# An antibody Fv against a bacterial HMA domain

The surface covered by this Fv, on a bacterial HMA domain-containing protein, comprised a cysteine-bearing loop, the helix that follows it, and the end of a second helix.

Target sequence: MSQTTTFGVDGMTCGHCVHAVTTELSALPGVTDVAVDLVVGGSSTVRVTSDAPLADDTVSEAVVEAGYAVTPRRSLL

Starting Fv: VH: QVQLKESGPGLVAPSQSLSITCTVSGFSLTGYSFHWVRQPPGKGLEWLGMMYSPYIGSYNSALKSRLSISKDNSKSQVFLKMNSLQTDDTAMYYCASHEKRDFGRLDYWGQGTSVTVSS VL: DIVMTQSPSSLAMSVGQKVTMNCKSSQSIYDEYSGNDFLAWYQQKPGQSPKLLIYFASNRASGVPDRFIGSGSGTDFTLTISSVEAEDLADYFCQQDDNFIYTFGGGTKVEIK

The predicted pose of the binder on its target:
């Protein structure tokens, strides 16, 4: 069953950034597509399509390996 | 106070393999990208390859079949392996680095290690 | 791979003279997202490791004297030493980054007479 996970990524500024985030996320088991809407100076939107649910920690670790950080959610505000 | 120091065999016979270690101090490897660059005596700089992240690394296209780059985070070491050495592989070998996201530049350089390929 | 061509291959200057050297890429190295050209310049003094001078074509690295001026865009780049000093005796290399693939120019040797 195909799923889409959507999250923000802080600090992306160039084509290297998109390539790095896309590559690290695409290497996760079950990932079939990664799309990035780059926003320089803000949170870029990343959409990951996968065969099964992705753990938040797994996604976060891949983004850190690419040199960036997932945009924190402010659920308690 | 980032420091990079290369160590290697000095002298290697033709057709043998080269292994060079870059020992890193002053920072954790995970926040940095690592490159290898060589310089034959009296000649210019030649980029060999790099390791950015677990799935992003690249190599000089002319040398790609003979090269591998790896690292050991627990030892703060980055490795270059090159197979099938010939005399024209004689060079000074440098490791160099930059922080992740600081693309297109090599901020930190080791002092280099000399490798001579001779029969 | 993008080929980087440097000129001249060597030059000799007296202290206080302006030094100009060029670097040309075989295709544009402009990154439209960041608005930067991914071009760096390095200085290598005799017997030493290379040292970063300039990144993004025109930004001086930390501690680099103001006399070192990077300029240009797209495919044509220039390093200028506005008033050369004896300690500027070195080889100078340009380098590009095309999506994690680097190439160096052949270098320009600067001698002080």
């Amino acid at each position: 069953m195909s799923q889409t996970t959507t999250f923000g990524v802080d600090g992306m500024t160039c084509g290297h950034c998109v390539h790095a985030v896309t590559t690290e996320l695409s290497a996760l088991p079950g990932v079939t597509d990664v799309a990035v809407d780059l926003v320089v100076g803000g949170s870029s939107t990343v959409r990951v399509t996968s065969d099964a649910p992705l753990a938040d920690d797994t996604v976060s670790e891949a983004v850190v390996e690419a040199g960036y950080a997932v945009t924190p959610r402010r659920s308690l505000l | 106070q980032v420091q990079l120091k290369e160590s290697g065999p000095g002298l290697v016979a033709p057709s043998q393999s080269l292994s060079i270690t870059c020992t890193v101090s002053g920072f954790s490897l995970t926040g940095y990208s690592f490159h290898w660059v060589r310089q034959p005596p009296g000649k210019g700089l030649e980029w060999l390859g790099m390791m950015y992240s677990p799935y992003i690394g690249s190599y000089n296209s002319a040398l790609k079949s003979r090269l591998s780059i790896s690292k050991d985070n627990s030892k703060s070491q980055v490795f270059l392996k090159m197979n099938s050495l010939q005399t024209d592989d004689t060079a000074m070998y440098y490791c160099a680095s930059h922080e992740k996201r600081d693309f297109g530049r090599l901020d930190y350089w080791g002092q280099g290690t000399s490798v001579t390929v001779s029969s | 791979d993008i080929v980087m061509t440097q000129s001249p291959s060597s030059l000799a200057m007296s202290v206080g003279q302006k030094v100009t050297m060029n670097c040309k890429s075989s295709q544009s190295i402009y990154d439209e997202y960041s608005g930067n050209d991914f071009l760096a310049w390095y200085q290598q003094k005799p017997g030493q490791s290379p040292k970063l001078l300039i990144y993004f074509a025109s930004n001086r690295a930390s501690g680099v004297p103001d006399r070192f001026i990077g300029s240009g865009s797209g495919t044509d780049f220039t390093l200028t030493i506005s008033s050369v000093e004896a300690e500027d005796l070195a080889d100078y290399f340009c380098q590009q980054d095309d999506n994690f693939i680097y190439t160096f120019g052949g270098g320009t040797k600067v001698e002080i007479k």

Binder residues carry H: or L: for the heavy or light chain and are numbered sequentially along each; target residues have no prefix. All structures and changes in binding were computed, and none was observed experimentally. Each candidate was compared with the parent sequence, the best design up to that point.

## CDR-H2 on the helices, the light chain around His16

The first candidate combined H:Pro54Ala and H:Tyr55Ile. The proline had rested on Glu65, while the tyrosine lay against Glu24 and Ala27, its backbone hydrogen-bonded to Glu24. Predicted affinity increased, and both mutations were kept. H:Ile55 settled against Thr23 and Glu24, H:Ala54 grazed Glu65, and the neighbouring H:Tyr52 and H:Ile56 reached Ala20 and Glu24, respectively. Smaller residues may have let the loop fit the helix more closely.

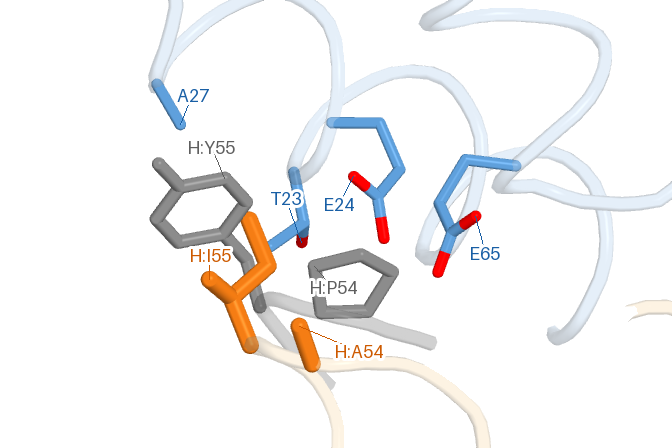
H:Pro54Ala and H:Tyr55Ile near Thr23, Glu24, Ala27 and Glu65, with old side chains gray, new ones orange and target residues blue. The close-ups each come from a single predicted structure, whose polar contacts are dashed; the discussion ignores those that don't recur across predictions.

Next came H:Tyr52Phe with L:Phe38Leu. The tyrosine had touched Ala20 and Ala66 and hydrogen-bonded to the Ala66 backbone; the phenylalanine had covered Cys14 and His16. This was a far poorer predicted binder. H:Phe52 kept the packing without the bond, while L:Leu38 scarcely reached His16. The lost light-chain ring was a plausible cause, though not an isolated one.

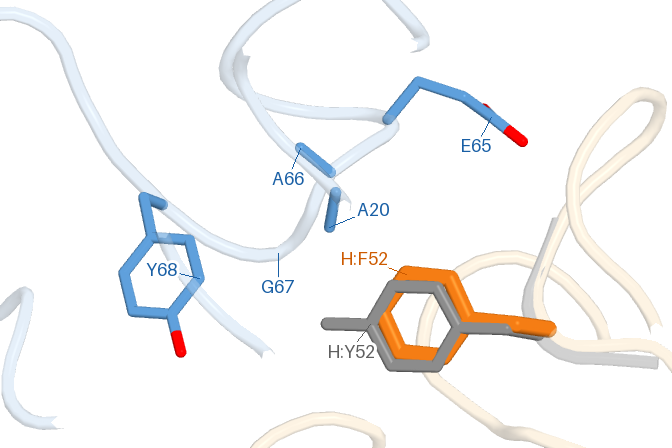
H:Tyr52Phe beside Ala20 and Ala66.

L:Ser34Gly and L:Asn99Leu replaced a serine bonded backbone to backbone with Thr13 and an asparagine that only brushed Gly15, His16 and His19. The pair was predicted to strengthen binding and was carried forward. Glycine preserved the Thr13 bond, and L:Asp31 gained one to the Gly15 backbone. The leucine lay against His16 and His19, probably offering their rings a better nonpolar surface.

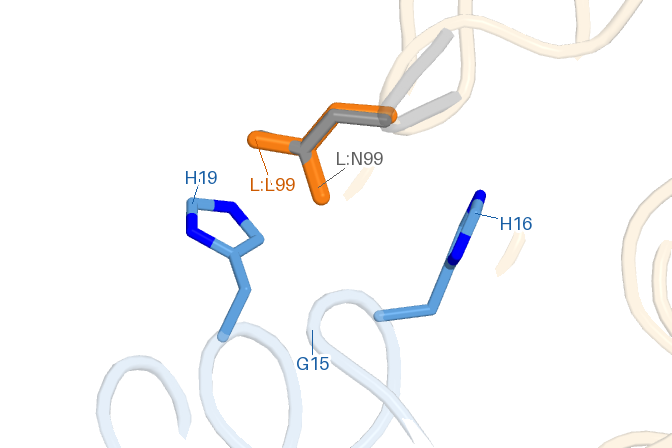
L:Asn99Leu beside Gly15, His16 and His19.

L:Tyr33His and L:Phe38Lys altered two aromatics, the first spanning Cys14, Gly15, Val18 and Leu38, the second Cys14 and His16. Predicted affinity decreased sharply. The histidine retained only Cys14 and Leu38, the lysine only His16, and L:Asp31 lost its hold on Cys14 and Gly15. This patch seemed to prefer broad rings to smaller or charged groups.

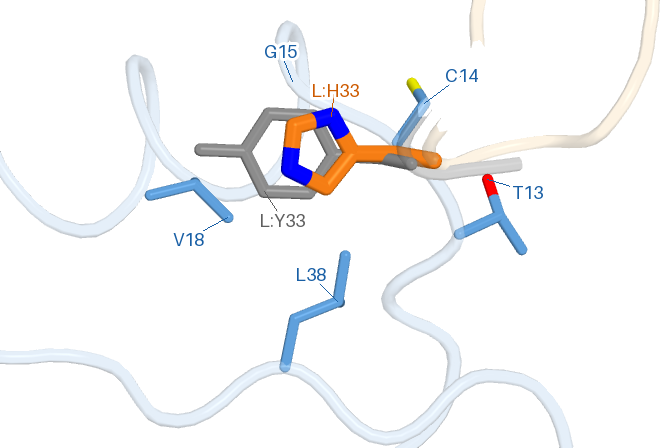
L:Tyr33His near Cys14, Gly15, Val18 and Leu38.

H:Tyr52Leu was paired with H:Phe103Pro. The tyrosine still contacted Ala20 and Ala66, and the phenylalanine lay across Cys14, His16 and Cys17. The result was a better predicted binder and became the parent sequence. Leucine touched just Ala66, without the hydrogen bond, and proline just His16. The L:Leu99 backbone gained a bond to His16, while that of H:Ala54 lost one to Glu65. These sparser contacts did not readily explain the gain.

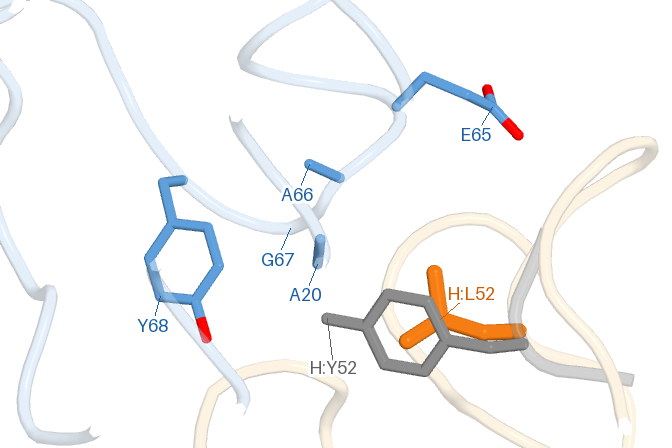
H:Tyr52Leu near Ala20 and Ala66.

## The rim of the interface

L:Glu32Lys and L:Tyr102Phe changed two residues with no persistent target contact. Predicted affinity was essentially unchanged, so the parent sequence stayed. Neither replacement engaged the target, which probably explained why even a charge reversal was tolerated, although L:Tyr33 slipped off Val18.

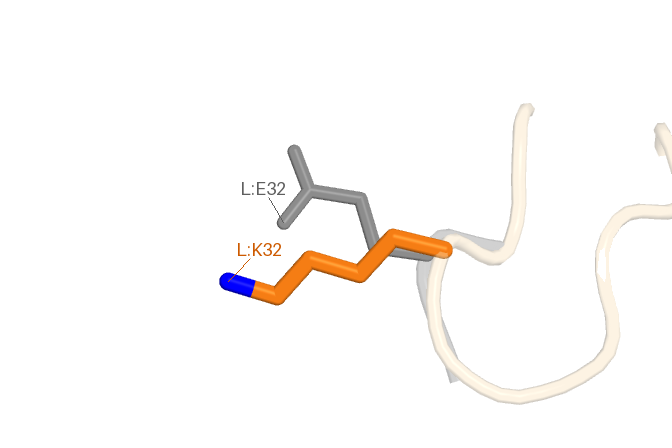
L:Glu32Lys, with no target residue near enough to draw.

H:Ile55Arg and H:Gly57Gln exchanged the isoleucine on Thr23 and Glu24 and a glycine without lasting contacts. The candidate was neither a better nor a poorer predicted binder and was set aside. Arginine lay along Glu24 and Ala27, glutamine stayed free, and H:Ile56 lost Glu24. Position H:55 apparently accepted quite different side chains.

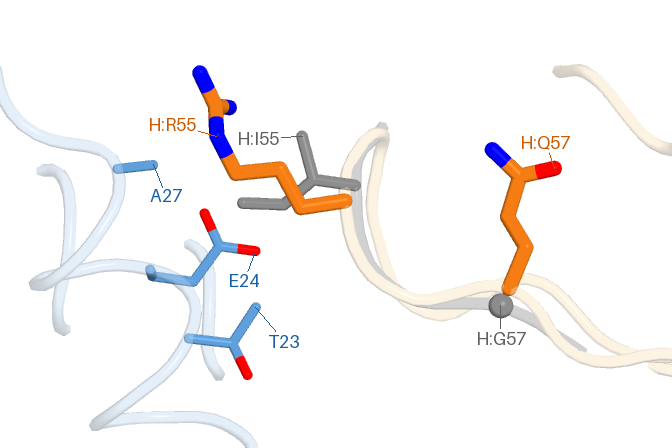
H:Ile55Arg and H:Gly57Gln with Thr23, Glu24 and Ala27.

## The histidine pair and the flanking polar contacts

L:Phe38Tyr and L:Leu99Phe enlarged the ring on Cys14 and His16 and the leucine on His16 and His19. Together they were expected to reduce affinity. Both positions kept their partners, and L:Phe99 added Gly15, so the contacts gave no clear reason; crowding around His16 was one possibility.

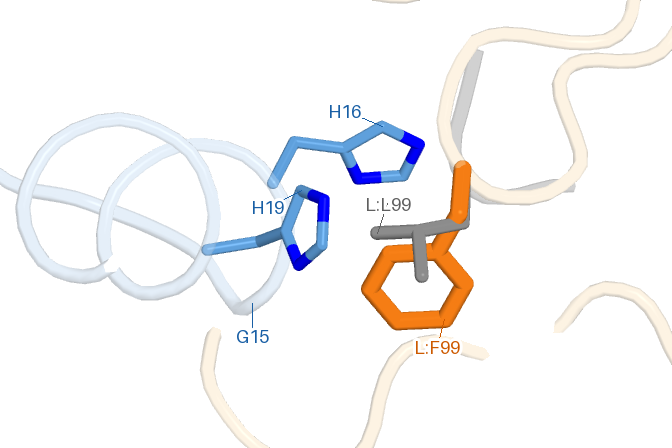
L:Leu99Phe beside Gly15, His16 and His19.

H:Leu52Gln and L:Asp31Tyr replaced the leucine on Ala66 and the aspartate that touched Cys14 and bonded to the Gly15 backbone. They were predicted to weaken binding greatly. Glutamine hydrogen-bonded to the Ala66 backbone, but tyrosine traded both of the aspartate's contacts for His16. A carboxylate suits the exposed backbone amides at the start of a helix, and losing it may have been costly.

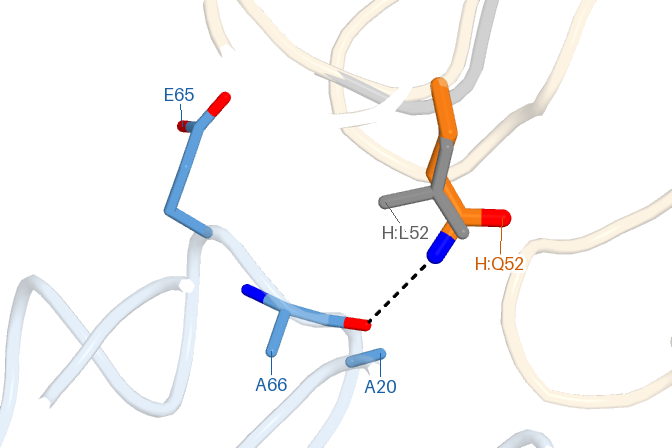
H:Leu52Gln near Ala20, Glu65 and Ala66.

H:Ser53Lys came with L:Phe100Met. The serine had hydrogen-bonded to Glu24 and touched Glu65, and the phenylalanine had leaned on His16 and His19. Predicted affinity decreased steeply. The Fv could not be placed reliably on the target, leaving no contacts to interpret.

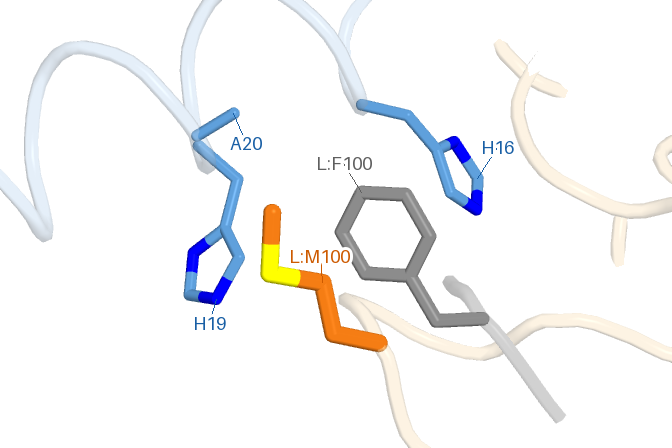
L:Phe100Met with His16, His19 and Ala20.

H:Ser53Pro and L:Leu99Arg changed the same Glu24-bound serine and the leucine against the two histidines. A much poorer predicted binder resulted, again with an uncertain binding mode. Proline lacks the serine's hydroxyl and arginine puts charge in place of a nonpolar contact, but either explanation was conjecture.

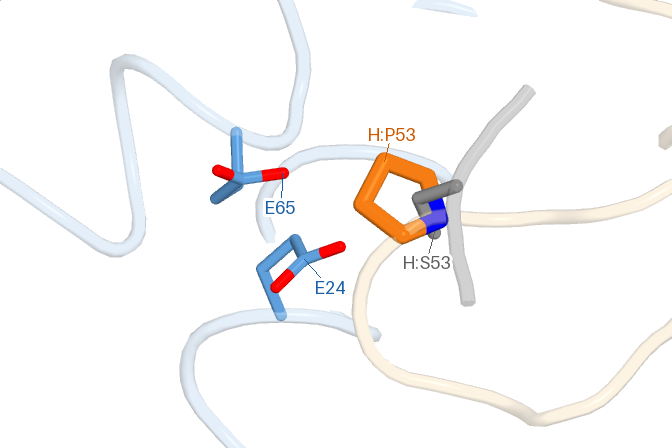
H:Ser53Pro with Glu24 and Glu65.

H:Pro103Phe and L:Leu99Tyr replaced the proline on His16 and the leucine on His16 and His19. The combination was expected to reduce affinity substantially. The restored phenylalanine again reached Cys14, His16 and Cys17, and the tyrosine added Gly15 to the leucine's contacts. Extra contact thus brought no benefit, perhaps because two large rings fitted poorly around His16.

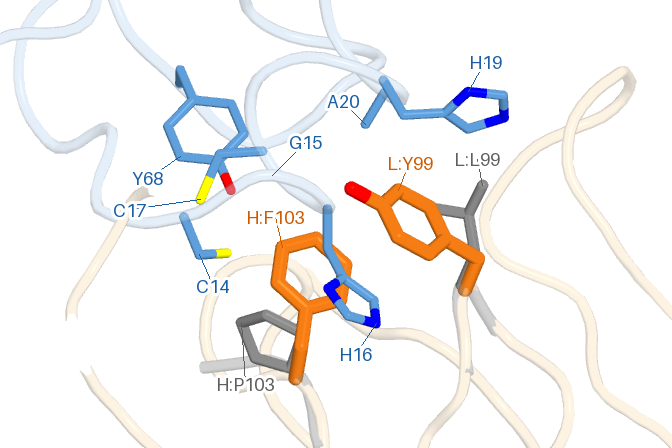
H:Pro103Phe and L:Leu99Tyr around Cys14, His16, Cys17 and His19.

## The Gly67 loop, the Cys14 loop and the adjoining helices

H:Leu52Pro and H:Arg101Lys altered the leucine on Ala66 and an arginine that bonded to the Gly67 backbone while resting on Tyr68. Binding was predicted to weaken markedly. Lysine held no lasting contact, proline only skimmed Glu24 and Glu65, and H:Ser53 and H:Ile55 lost packing. Lysine probably could not mimic the flat guanidinium group, and proline may have distorted CDR-H2.

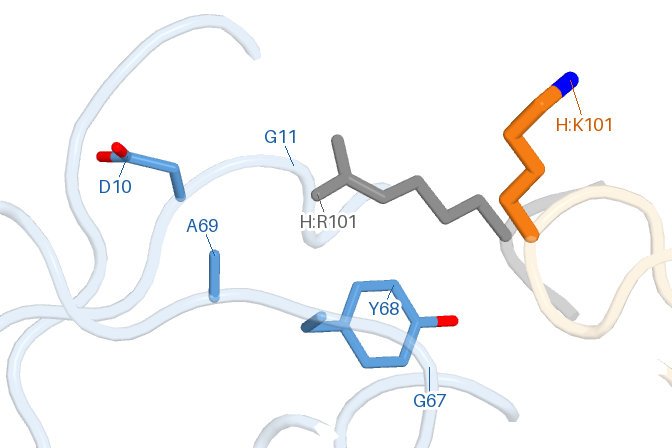
H:Arg101Lys near Gly67, Tyr68 and Ala69.

L:Gly34Glu and L:Leu99Ile replaced a glycine by then only grazing Thr13, Cys14, Leu38 and Val40, and the leucine on the histidine pair. This was a far poorer predicted binder. Glutamate met Cys14, and L:Tyr33 lost Val18. Isoleucine touched Gly15 and both histidines but lacked the backbone bond to His16. Its branching near the backbone, or the glutamate's bulk, may have shifted the loops.

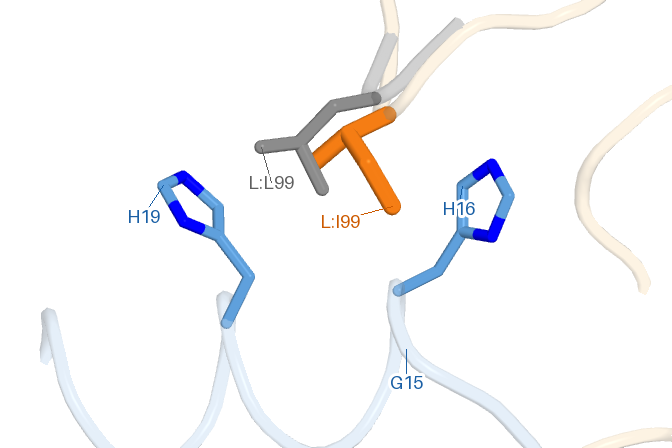
L:Leu99Ile beside Gly15, His16 and His19.

L:Phe38Tyr and L:Leu99Tyr revisited two neighbours of His16, which also touched Cys14 and His19, respectively. Predicted affinity decreased greatly. Both tyrosines kept His16 and L:Tyr99 reached Gly15, but their Cys14 and His19 contacts disappeared, again suggesting limited room.

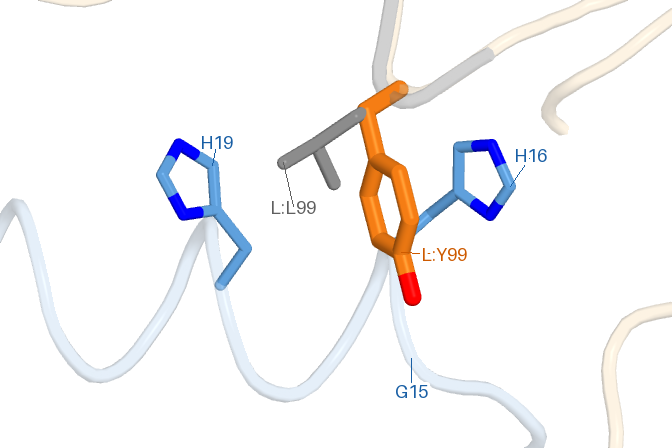
L:Leu99Tyr beside Gly15, His16 and His19.

H:Leu52Ser and H:Ile56Val shortened the leucine on Ala66 and the isoleucine on Ala20, Thr23 and Glu24. The pair was expected to reduce affinity. Valine kept all three partners, whereas serine disengaged, and L:Leu99 gained Gly15 but lost His19 and its bond to His16. Uncovering Ala66 may have contributed.

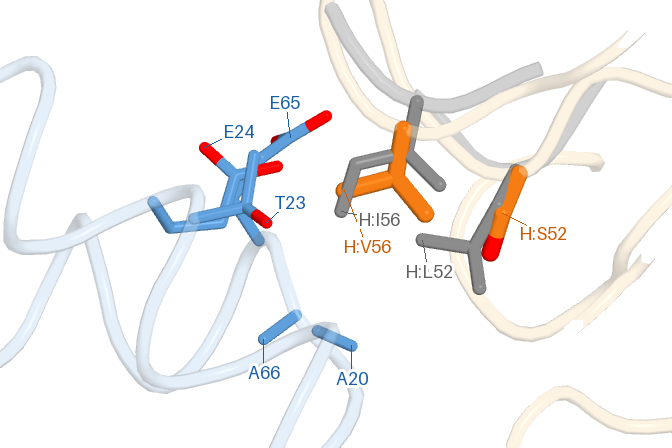
H:Leu52Ser and H:Ile56Val near Ala20, Thr23, Glu24 and Ala66.

## The whole interface

The best design carried H:Tyr52Leu, H:Pro54Ala, H:Tyr55Ile, H:Phe103Pro, L:Ser34Gly and L:Asn99Leu. It was a far better predicted binder than the starting Fv, with a confidently modelled interface.

Final Fv: VH: QVQLKESGPGLVAPSQSLSITCTVSGFSLTGYSFHWVRQPPGKGLEWLGMMLSAIIGSYNSALKSRLSISKDNSKSQVFLKMNSLQTDDTAMYYCASHEKRDPGRLDYWGQGTSVTVSS VL: DIVMTQSPSSLAMSVGQKVTMNCKSSQSIYDEYGGNDFLAWYQQKPGQSPKLLIYFASNRASGVPDRFIGSGSGTDFTLTISSVEAEDLADYFCQQDDLFIYTFGGGTKVEIK

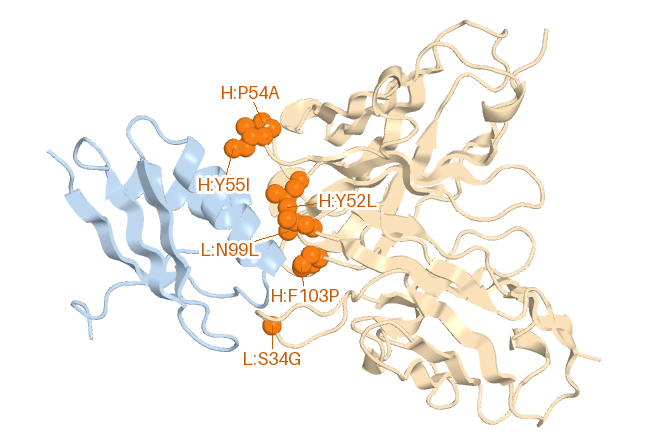
The final complex, with the target pale blue, the binder pale orange and side chains that differ from the start as orange spheres.

Because mutations came in pairs, preferences at single positions remained inferences. The predictions favored a close enclosure of His16 by H:Pro103, L:Phe38, the hydrogen-bonding L:Asp97, L:Leu99 and L:Phe100, the last two also covering His19. Around Cys14 and Gly15, they favored a small hydrogen-bond acceptor at L:31, a broad ring at L:33 and glycine at L:34.

On the heavy-chain side, they favored aliphatic residues at H:52, H:55 and H:56 against the helices, with H:Ser53 bonded to Glu24, H:Lys100 in a salt bridge with Glu65, and H:Arg101 on Gly67 and Tyr68. The rim tolerated change. Predicted affinity was lower in candidates that put an aromatic, arginine or isoleucine at L:99, placed a small polar residue, glutamine or proline at H:52, or gave up L:Phe38, L:Asp31, H:Ser53 or H:Arg101.